Design review of an antibody Fv against dihydroneopterin triphosphate 2'-epimerase

A tryptophan in a surface loop was the landmark of this site on dihydroneopterin triphosphate 2'-epimerase, an enzyme from Gammaproteobacteria. Around it lay a neighboring histidine, a helix bearing a glutamate, a patch of aspartates and both ends of the chain. All structures and binding effects here were computed, not measured, and may be mistaken.

Target sequence: MSQPDAIIRIKNLRLRTFIGIKEEEIANRQDVVVNVAIHYPADKARDSEDINDALNYRTITKRIISHLENGRFSLLEKLTQDVLNIACEHHWVTYAEVEIDKLHALRYADSVSMTMSWRR

Starting Fv: VH: EVQLQESGPSLVKPSQTLSLTCSVTGDSITQGQWSWIRKFPGNKLEYMGYIMPLGTTAYHPSLKSRISITRDTSKNQYYLQLNSVTTEDTATYYCARGYLDYWGQGTSVTVSS VL: DIVLTQSPATLSVTPGDSVSLSCRASQSVGRFFHWYQQKSHESPRLLIKYVSTLESGIPSRFSGSGSGTDFTLSINSVETEDFGMYFCQQSLSEVSTFGGGTKLEIK

Here is the predicted structure of the unmutated complex.
């Protein structure tokens, strides 16, 4: 029997970016929290213990950081979709899910978040 | 409901550039991976390359010097250019989504004088 | 390049027969291995993904098995609609490769 896909999780990646349409949001960076789950068949990497057979989560993380730190976003939908596209870009990925929290977006709430997923 | 359709010339002269269009409906080409595959006379399939959501590409090593895959996201179309064609490029050309779960109908291209 | 070698090149069978098609990879591809069918005048159709997972809408008489470098597509009780070409594919590589195909034809 084949094994289920392995899941890489990038947990609570805190970044600063421009997100929103209000004047203060255009002018000032805000903290966001990024959570990513990436599924891929890891059988070969497990069996070989060769790093070249494993999905490179460091590269994925660096691309997410660069994209958010160098970008400006009006809508959480665009920000989340862009991160999802990065997460699912490698040809081994079978499923990805991204959740991004906009901290302090609402009075009395910890955050407003957007979740998007993709399946091959 | 996802549909892909190839279009372009059916006859191209040697040394010219083959240009094909894939029109996509029912899905956005800004998500997922979008591919070109060809089938030669004799039923051999070749994966030519693909374009990623962020616009990066990957190409078959034997084609890297002559192939270009591009897109126009406003038209939801992506394109194949194959430069300096020879008769050996005669094939049926397909566009396909992701893990090749949806394919276009294919377009037959003959390279001949 | 990872080379996929399909055998046999041609299978001639009578409807109702059960058949197995072989594909061997020049190196291990893990579970990055898939099967396609192409009937005359049609586009290829994904049958089985990741060795053994049947694509939605594909009849249960199709099954896939194997590991490492040796893979098999099995068709239990071939129907007249099953005749055509069958291709294996590996997707471990950045740009994947296909096998040379097996023609399933009526005897």
């Amino acid at each position: 029997m084949s094994q289920p896909d392995a899941i890489i999780r990038i947990k609570n990646l805190r970044l600063r970016t421009f997100i929103g349409i209000k004047e203060e949001e255009i002018a000032n960076r805000q903290d966001v929290v990024v959570n990513v789950a990436i599924h891929y068949p890891a059988d070969k990497a497990r069996d070989s213990e060769d790093i070249n057979d494993a999905l490179n989560y460091r590269t994925i993380t660096k691309r997410i950081i660069s994209h958010l730190e160098n970008g400006r976003f009006s809508l959480l939908e665009k920000l989340t979709q862009d991160v999802l596209n990065i997460a699912c870009e490698h040809h081994w990925v079978t499923y990805a899910e991204v959740e991004i929290d906009k901290l302090h977006a609402l009075r009395y709430a910890d955050s407003v978040s957007m979740t998007m997923s993709w399946r091959r | 409901e996802v549909q892909l359709q190839e279009s372009g010339p059916s006859l191209v002269k040697p040394s010219q550039t083959l240009s094909l269009t894939c029109s996509v409906t029912g899905d956005s080409i800004t998500q997922g991976q979008w591919s070109w595959i060809r089938k030669f006379p004799g039923n051999k399939l070749e994966y030519m390359g693909y374009i990623m959501p962020l616009g990066t590409t990957a190409y078959h090593p034997s084609l890297k010097s002559r192939i270009s895959i591009t897109r126009d996201t406003s038209k939801n179309q992506y394109y194949l250019q194959l430069n300096s064609v020879t008769t050996e490029d005669t094939a049926t050309y397909y566009c396909a989504r992701g893990y090749l779960d949806y394919w276009g109908q294919g377009t037959s291209v003959t390279v001949s004088s | 390049d990872i080379v996929l070698t399909q055998s046999p090149a041609t299978l001639s069978v009578t409807p109702g027969d059960s058949v197995s098609l072989s594909c061997r990879a020049s190196q291990s591809v893990g579970r990055f291995f898939h099967w396609y069918q192409q009937k005359s005048h049609e586009s290829p159709r994904l049958l089985i993904k990741y060795v053994s997972t049947l694509e939605s809408g594909i009849p249960s008489r199709f099954s896939g098995s194997g590991s490492g470098t040796d893979f098999t597509l099995s068709i239990n009780s071939v129907e007249t609609e099953d005749f055509g070409m069958y291709f294996c594919q590996q997707s471990l590589s950045e740009v994947s490769t296909f096998g040379g195909g097996t023609k399933l034809e009526i005897k």

Numbering is sequential along each chain and follows no antibody scheme. Binder residues are labeled heavy-chain or light-chain, and the residues they touch belong to the target. At the start, the light chain covered target Trp92, His91, Pro41 and the nearby charged residues, while the heavy chain lay along the helix from Gln81 to Glu89 and reached the C-terminal Arg120. Each mutant was made from the best design so far, called the baseline, and compared with it.

Mutant 1. Light-chain F32E and S91G were made together. Phe32, in CDR-L1, had rested against target Pro41 and Trp92, while Ser91, in CDR-L3, had only grazed His91 and Trp92. The predicted effect on binding was strongly negative, and the baseline stood. The mutant could not be placed reliably on the target. A carboxylate is a poor partner for proline and tryptophan rings, and glycine may have loosened its loop, but the two effects could not be separated.

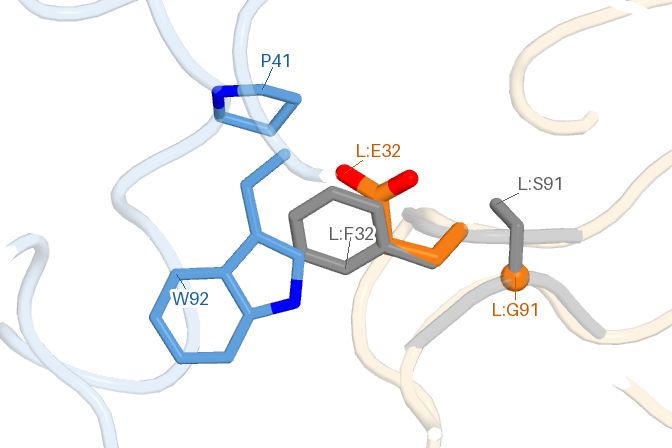
Light-chain F32E and S91G laid onto the baseline pose near target Pro41 and Trp92, with old side chains gray, new ones orange and target residues blue. Throughout, dashed lines are the polar contacts of just the one model drawn; the discussion ignores those that don't recur across predictions.

Mutant 2. Heavy-chain Y99H changed the CDR-H3 tyrosine that lay against target Arg120. In comparison to the baseline, the mutant showed essentially no change in predicted affinity and was not kept. Histidine leaned on the same arginine, which suggested that a smaller ring could do the job.

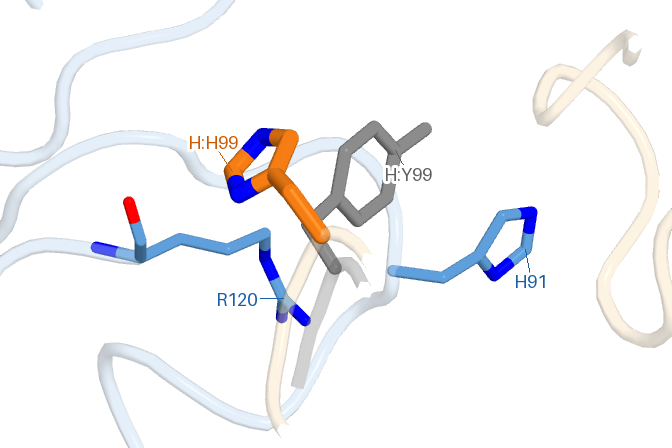
Heavy-chain Y99H with target His91 and Arg120.

Mutant 3. Heavy-chain M52N replaced a CDR-H2 methionine that packed against target Glu89. When it was introduced, modelled binding was left about the same, and methionine stayed. Asparagine hydrogen-bonded to Glu89, and heavy-chain Leu54 picked up packing on that glutamate. The new bond may only have repaid the lost methionine contact and the cost of taking polar groups out of water.

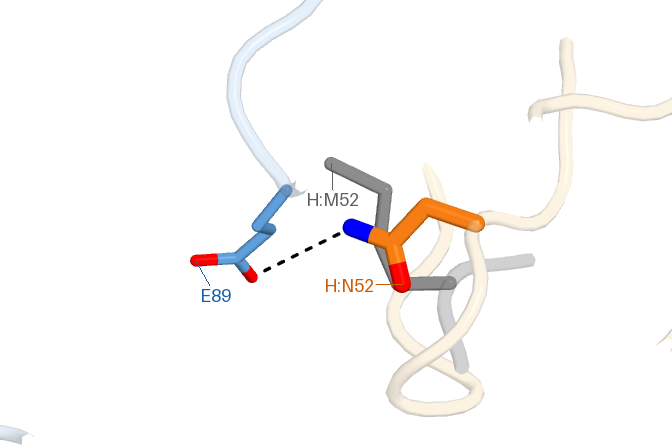
Heavy-chain M52N with target Glu89.

Mutant 4. Y50N was made in both chains. Heavy-chain Tyr50 had just brushed target His91, whereas light-chain Tyr50, in CDR-L2, had covered Pro41 and Thr94. The computed effect on binding was negative, and the pair was dropped. Heavy-chain Asn50 had no lasting contact, and light-chain Asn50 only skimmed Ser2. New packing of heavy-chain Pro53 on Glu89 and Tyr99 on Trp118 did not compensate. Losing the light-chain ring was the likelier cause, though neither mutation was tested alone.

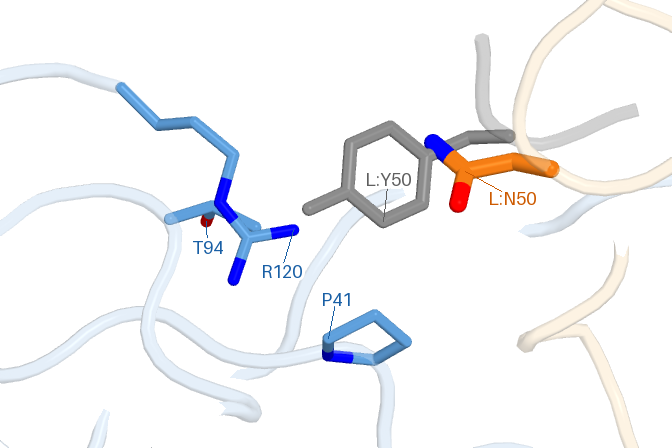
Light-chain Y50N with target Pro41, Thr94 and Arg120.

Mutant 5. Light-chain F32Q and S93M altered the phenylalanine on target Pro41 and Trp92 and a serine that made a backbone hydrogen bond to His91. Against the baseline, the mutant showed a large loss of predicted affinity and was set aside. No dependable pose emerged. Glutamine is uncharged, so together with the first mutant this pointed to the missing ring as a shared problem, although each carried a second mutation.

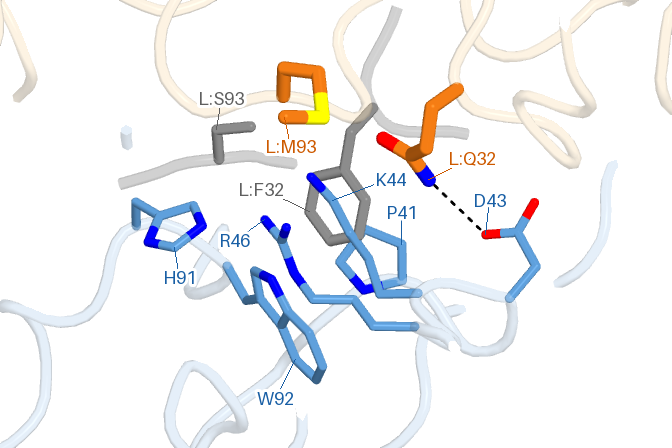
Light-chain F32Q and S93M with target residues including Pro41, His91 and Trp92.

Mutant 6. Heavy-chain T56D was combined with light-chain R31A, L92F and S93N. Thr56 had hydrogen-bonded to target Glu89. Arg31 had formed salt bridges with Asp5 and Asp43, bonded to the Gln3 backbone and packed on Pro41 and Asp43. Leu92 had lain against Lys44 and Trp92, with backbone bonds to His91 and Trp92, and Ser93 had its backbone bond to His91. With these mutations, predicted binding was greatly weakened, and none was retained. The complex could not be modelled with confidence. Removing the salt bridges and putting an acid beside Glu89 were both plausible causes.

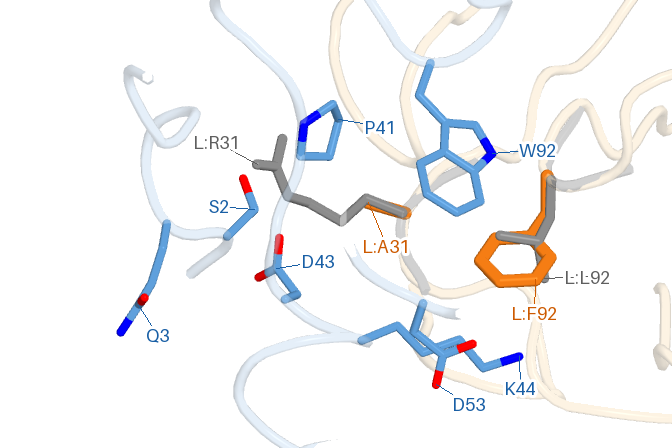
Light-chain R31A and L92F laid onto the baseline pose, with target residues including Gln3, Asp43, Lys44 and Trp92.

Mutant 7. Heavy-chain M52H and light-chain R31Y replaced the methionine on target Glu89 and the arginine between Asp5 and Asp43. The expected effect on binding was strongly negative, so the baseline was unchanged. Again there was no trustworthy pose. Tyrosine offers bulk but no positive charge for the aspartates, which may explain the loss, though the histidine could also have contributed.

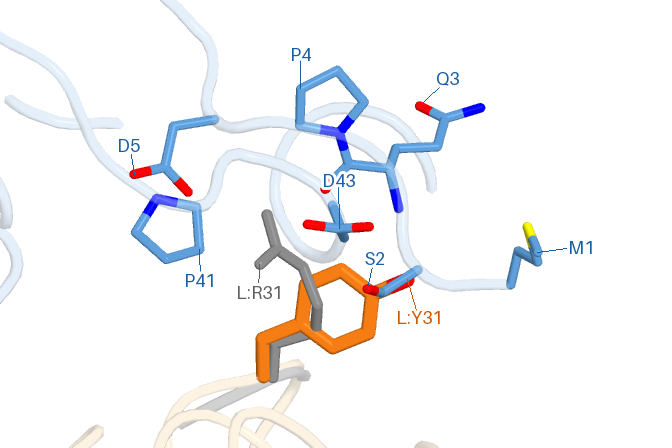
Light-chain R31Y laid onto the baseline pose, with target residues including Gln3, Asp5, Pro41 and Asp43.

Mutant 8. Heavy-chain Y99R exchanged the tyrosine against target Arg120 for an arginine. Relative to the baseline, the mutant showed no real change in computed affinity and was not carried forward. Arg99 packed on Arg120 and hydrogen-bonded to its backbone. Even a like charge was tolerated, perhaps because the end of the target chain was mobile and open to water.

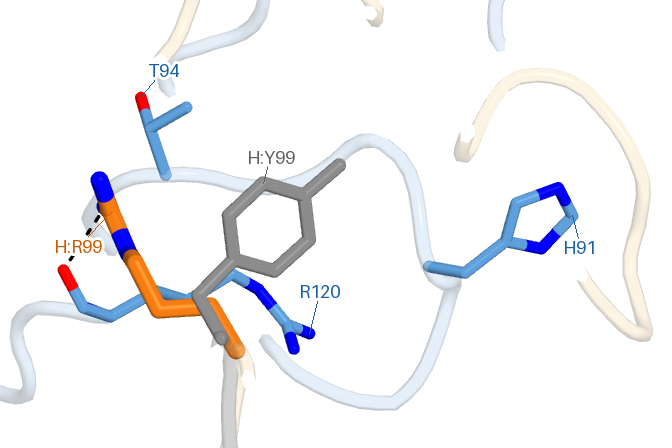
Heavy-chain Y99R with target His91, Thr94 and Arg120.

Mutant 9. Light-chain R31T, on its own, replaced the arginine that engaged target Gln3, Asp5, Pro41 and Asp43. When it was introduced, predicted binding was weakened, and arginine stayed. Threonine kept only packing on Asp43. The backbone bonds from light-chain Ser28 to Lys44 and Ser93 to His91 also disappeared, as did the contact of heavy-chain Leu54 with Ile86. The long, charged side chain appeared both to satisfy the aspartates and to help seat the whole Fv.

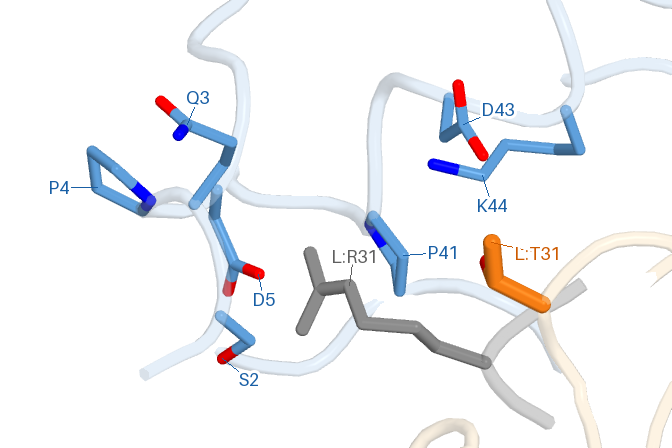
Light-chain R31T with target residues including Gln3, Asp5, Asp43 and Lys44.

Mutant 10. Heavy-chain M52F put a ring in place of the methionine against target Glu89. The predicted effect on binding was positive, and this mutant became the baseline. Phenylalanine packed on the same glutamate, and heavy-chain Gln31 gained contact with Trp118. A broad, rigid ring probably covered the helix surface better than flexible methionine or small asparagine had.

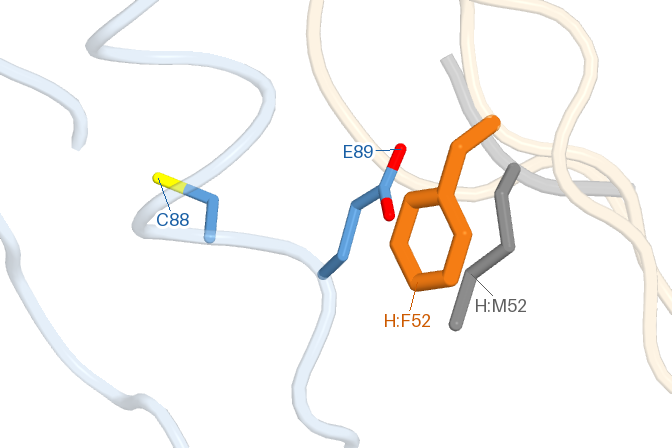
Heavy-chain M52F with target Cys88 and Glu89.

Mutant 11. Light-chain V29L and S93I changed a valine with marginal contact to target Lys44 and the serine whose backbone bonded to His91. In comparison to the baseline, the mutant showed a loss of modelled affinity and was discarded. Leu29 made no persistent contact, and Ile93 hardly reached His91. The backbone bond from light-chain Glu94 to His91 went too. A branched side chain at position 93 may have shifted CDR-L3, although the leucine could have shared the blame.

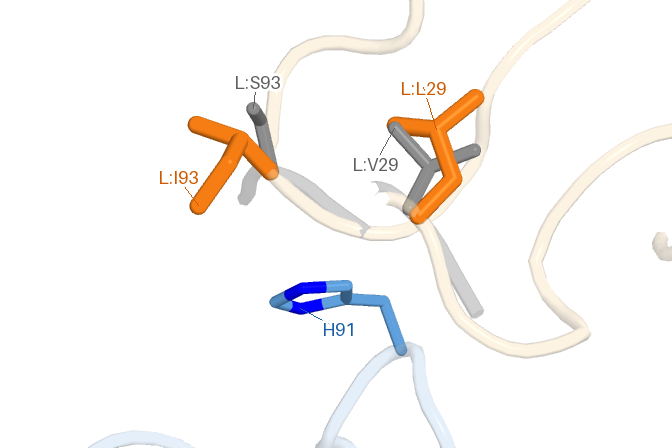
Light-chain S93I and V29L with target His91.

Mutant 12. Heavy-chain Y50H, F52R and P53H were joined by light-chain S91K. Phe52 had packed on target Glu89 and Pro53 on Asn85, while Tyr50 had lightly touched His91, and Ser91 both His91 and Trp92. With this set, computed binding was severely weakened, and the baseline held. Arg52 and His53 packed on the helix and bonded to the backbone of Glu89 and Asn85, respectively, and heavy-chain Leu54 reached Glu89. However, His50 had no stable partner, and Lys91 sat near the like charge of Arg120. Heavy-chain Thr30 lost its backbone bond to Asn85, and Gln31 its packing on Gln81 and Trp118. Repulsion and displacement of CDR-H1 may have outweighed the added contacts.

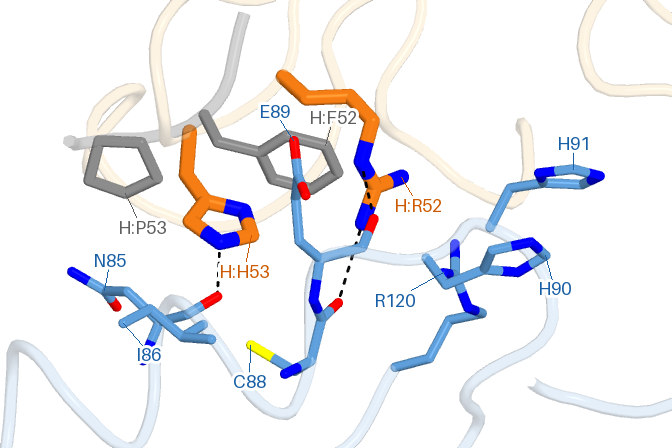
Heavy-chain P53H and F52R with target residues including Asn85, Cys88, Glu89 and Arg120.

Mutant 13. Heavy-chain Y99F was paired with light-chain L92D. The tyrosine had lain on target Arg120, and the leucine on Lys44 and Trp92. Against the baseline, the mutant showed a gain in predicted affinity, and both mutations were carried forward. Phe99 still packed on Arg120. Asp92 kept the backbone bonds to His91 and Trp92, formed a salt bridge with Lys44 and added a hydrogen bond to Trp92. Since position 99 had seemed indifferent, the aspartate was the likelier source of the gain, but it was not tested alone.

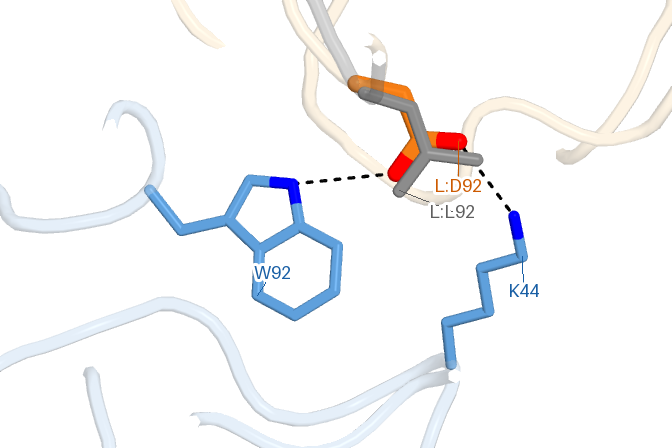
Light-chain L92D with target Lys44 and Trp92.

Mutant 14. This mutant carried heavy-chain P53A, L54T, T56K and F99Q. In the baseline, Pro53 touched target Asn85, and Leu54 touched His67, Asp82, Asn85 and Ile86. Thr56 packed on and bonded to Glu89, and Phe99 lay on Arg120. When the mutations were introduced, predicted binding was improved, giving a new baseline. Ala53 stayed on Asn85 and Gln99 on Arg120. Thr54 packed on Asn85 and Glu89 and took over the hydrogen bond to Glu89, while Lys56 packed on that glutamate without a modelled salt bridge. Heavy-chain Phe52 gained contact with Asn85, and light-chain Ser52 bonded to Ser2. Smaller residues may have let CDR-H2 settle onto the helix, but no single mutation could be credited.

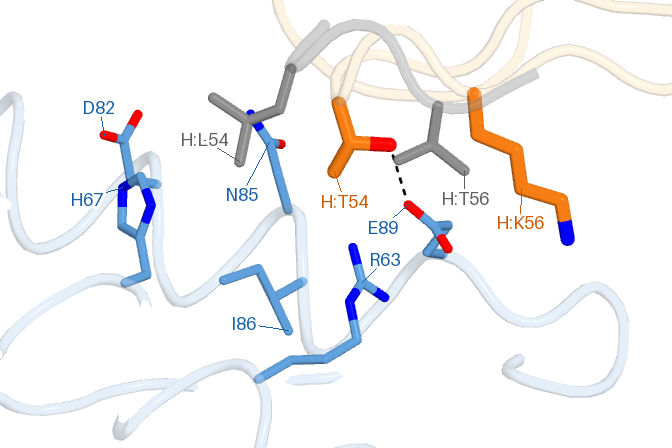
Heavy-chain L54T and T56K with target residues including His67, Asp82, Asn85, Ile86 and Glu89.

Mutant 15. Heavy-chain G32S was made with light-chain R31S. The glycine had only skirted target Asn85 and Trp118, while the arginine held its network with Gln3, Asp5, Pro41 and Asp43 and now also touched Ser2. The modelled effect on binding was negative, and the baseline remained. Heavy-chain Ser32 packed on Trp118, but light-chain Ser31 managed only a hydrogen bond to Asp43, and light-chain Ser52 lost its bond to Ser2. As with threonine, a short neutral side chain seemed unable to replace the salt bridges, though the part played by G32S was unresolved.

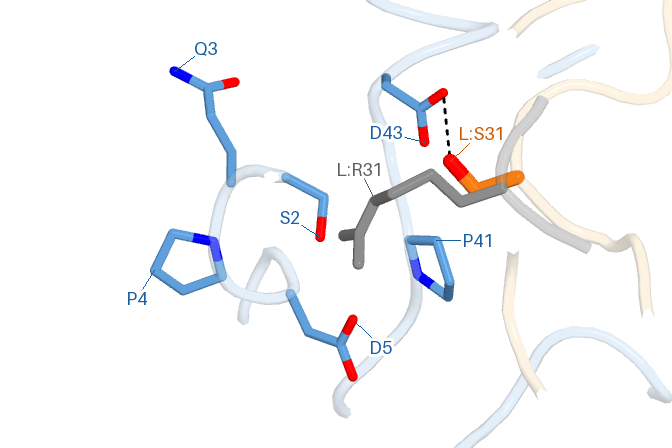
Light-chain R31S with target residues including Ser2, Gln3, Asp5 and Asp43.

Mutant 16. Heavy-chain G32K and F52Y changed the glycine near target Asn85 and Trp118 and the phenylalanine lying across Asn85, Cys88 and Glu89. In comparison to the baseline, the mutant showed a large loss of predicted affinity and was not adopted. Lys32 packed on Trp118, and Tyr52 kept the ring contacts while adding hydrogen bonds to the helix backbone. Elsewhere in the heavy chain, Thr30 lost its bond to Asn85, Gln33 its bond to Arg120, and Thr54 its packing on Glu89. Either the lysine or the added hydroxyl may have pushed the loops out of position.

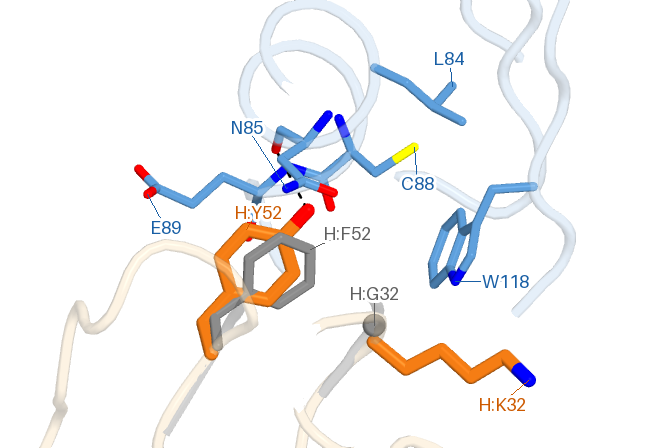
Heavy-chain F52Y and G32K with target residues including Asn85, Cys88, Glu89 and Trp118.

The best design overall was mutant 14, which differed from the start by heavy-chain M52F, P53A, L54T, T56K and Y99Q and light-chain L92D. Its interface was modelled confidently, and it was predicted to bind far better than the starting Fv.

Final Fv: VH: EVQLQESGPSLVKPSQTLSLTCSVTGDSITQGQWSWIRKFPGNKLEYMGYIFATGKTAYHPSLKSRISITRDTSKNQYYLQLNSVTTEDTATYYCARGQLDYWGQGTSVTVSS VL: DIVLTQSPATLSVTPGDSVSLSCRASQSVGRFFHWYQQKSHESPRLLIKYVSTLESGIPSRFSGSGSGTDFTLSINSVETEDFGMYFCQQSDSEVSTFGGGTKLEIK

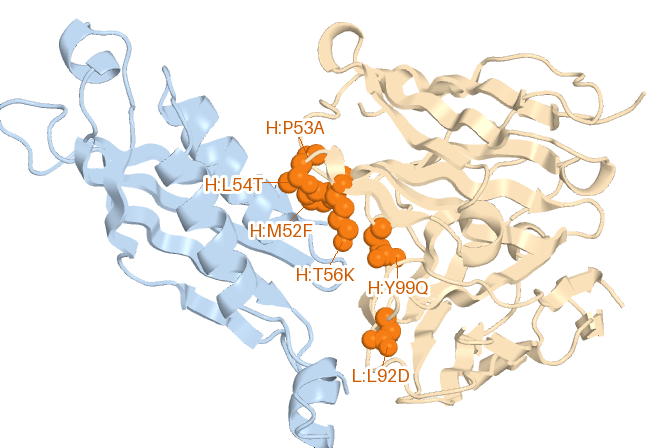
The whole final complex, with the target pale blue, the binder pale orange and side chains that differ from the start as orange spheres.

On the light chain, the predictions favored matching charges: arginine at position 31 for target Asp5 and Asp43 and, less certainly, aspartate at 92 for Lys44 and Trp92. They also favored keeping the aromatic residues at light-chain 32 and 50 over Pro41, Trp92 and Thr94, along with the CDR-L3 backbone bonds to His91. On the heavy chain, they favored phenylalanine at 52 against the helix at Asn85, Cys88 and Glu89, with alanine at 53, threonine at 54 and lysine at 56 supported only as a group. Heavy-chain 99 accepted varied side chains against Arg120.

The clearest thing to avoid was replacing light-chain Arg31. Combined mutants also argued against polar replacements for the light-chain rings, lysine at light-chain 91, bulky residues at light-chain 93 and a side chain at heavy-chain 32. Added hydrogen bonds did not by themselves raise predicted affinity, and the mutants that lost the backbone bond from heavy-chain Thr30 to target Asn85 fared much worse despite their new contacts.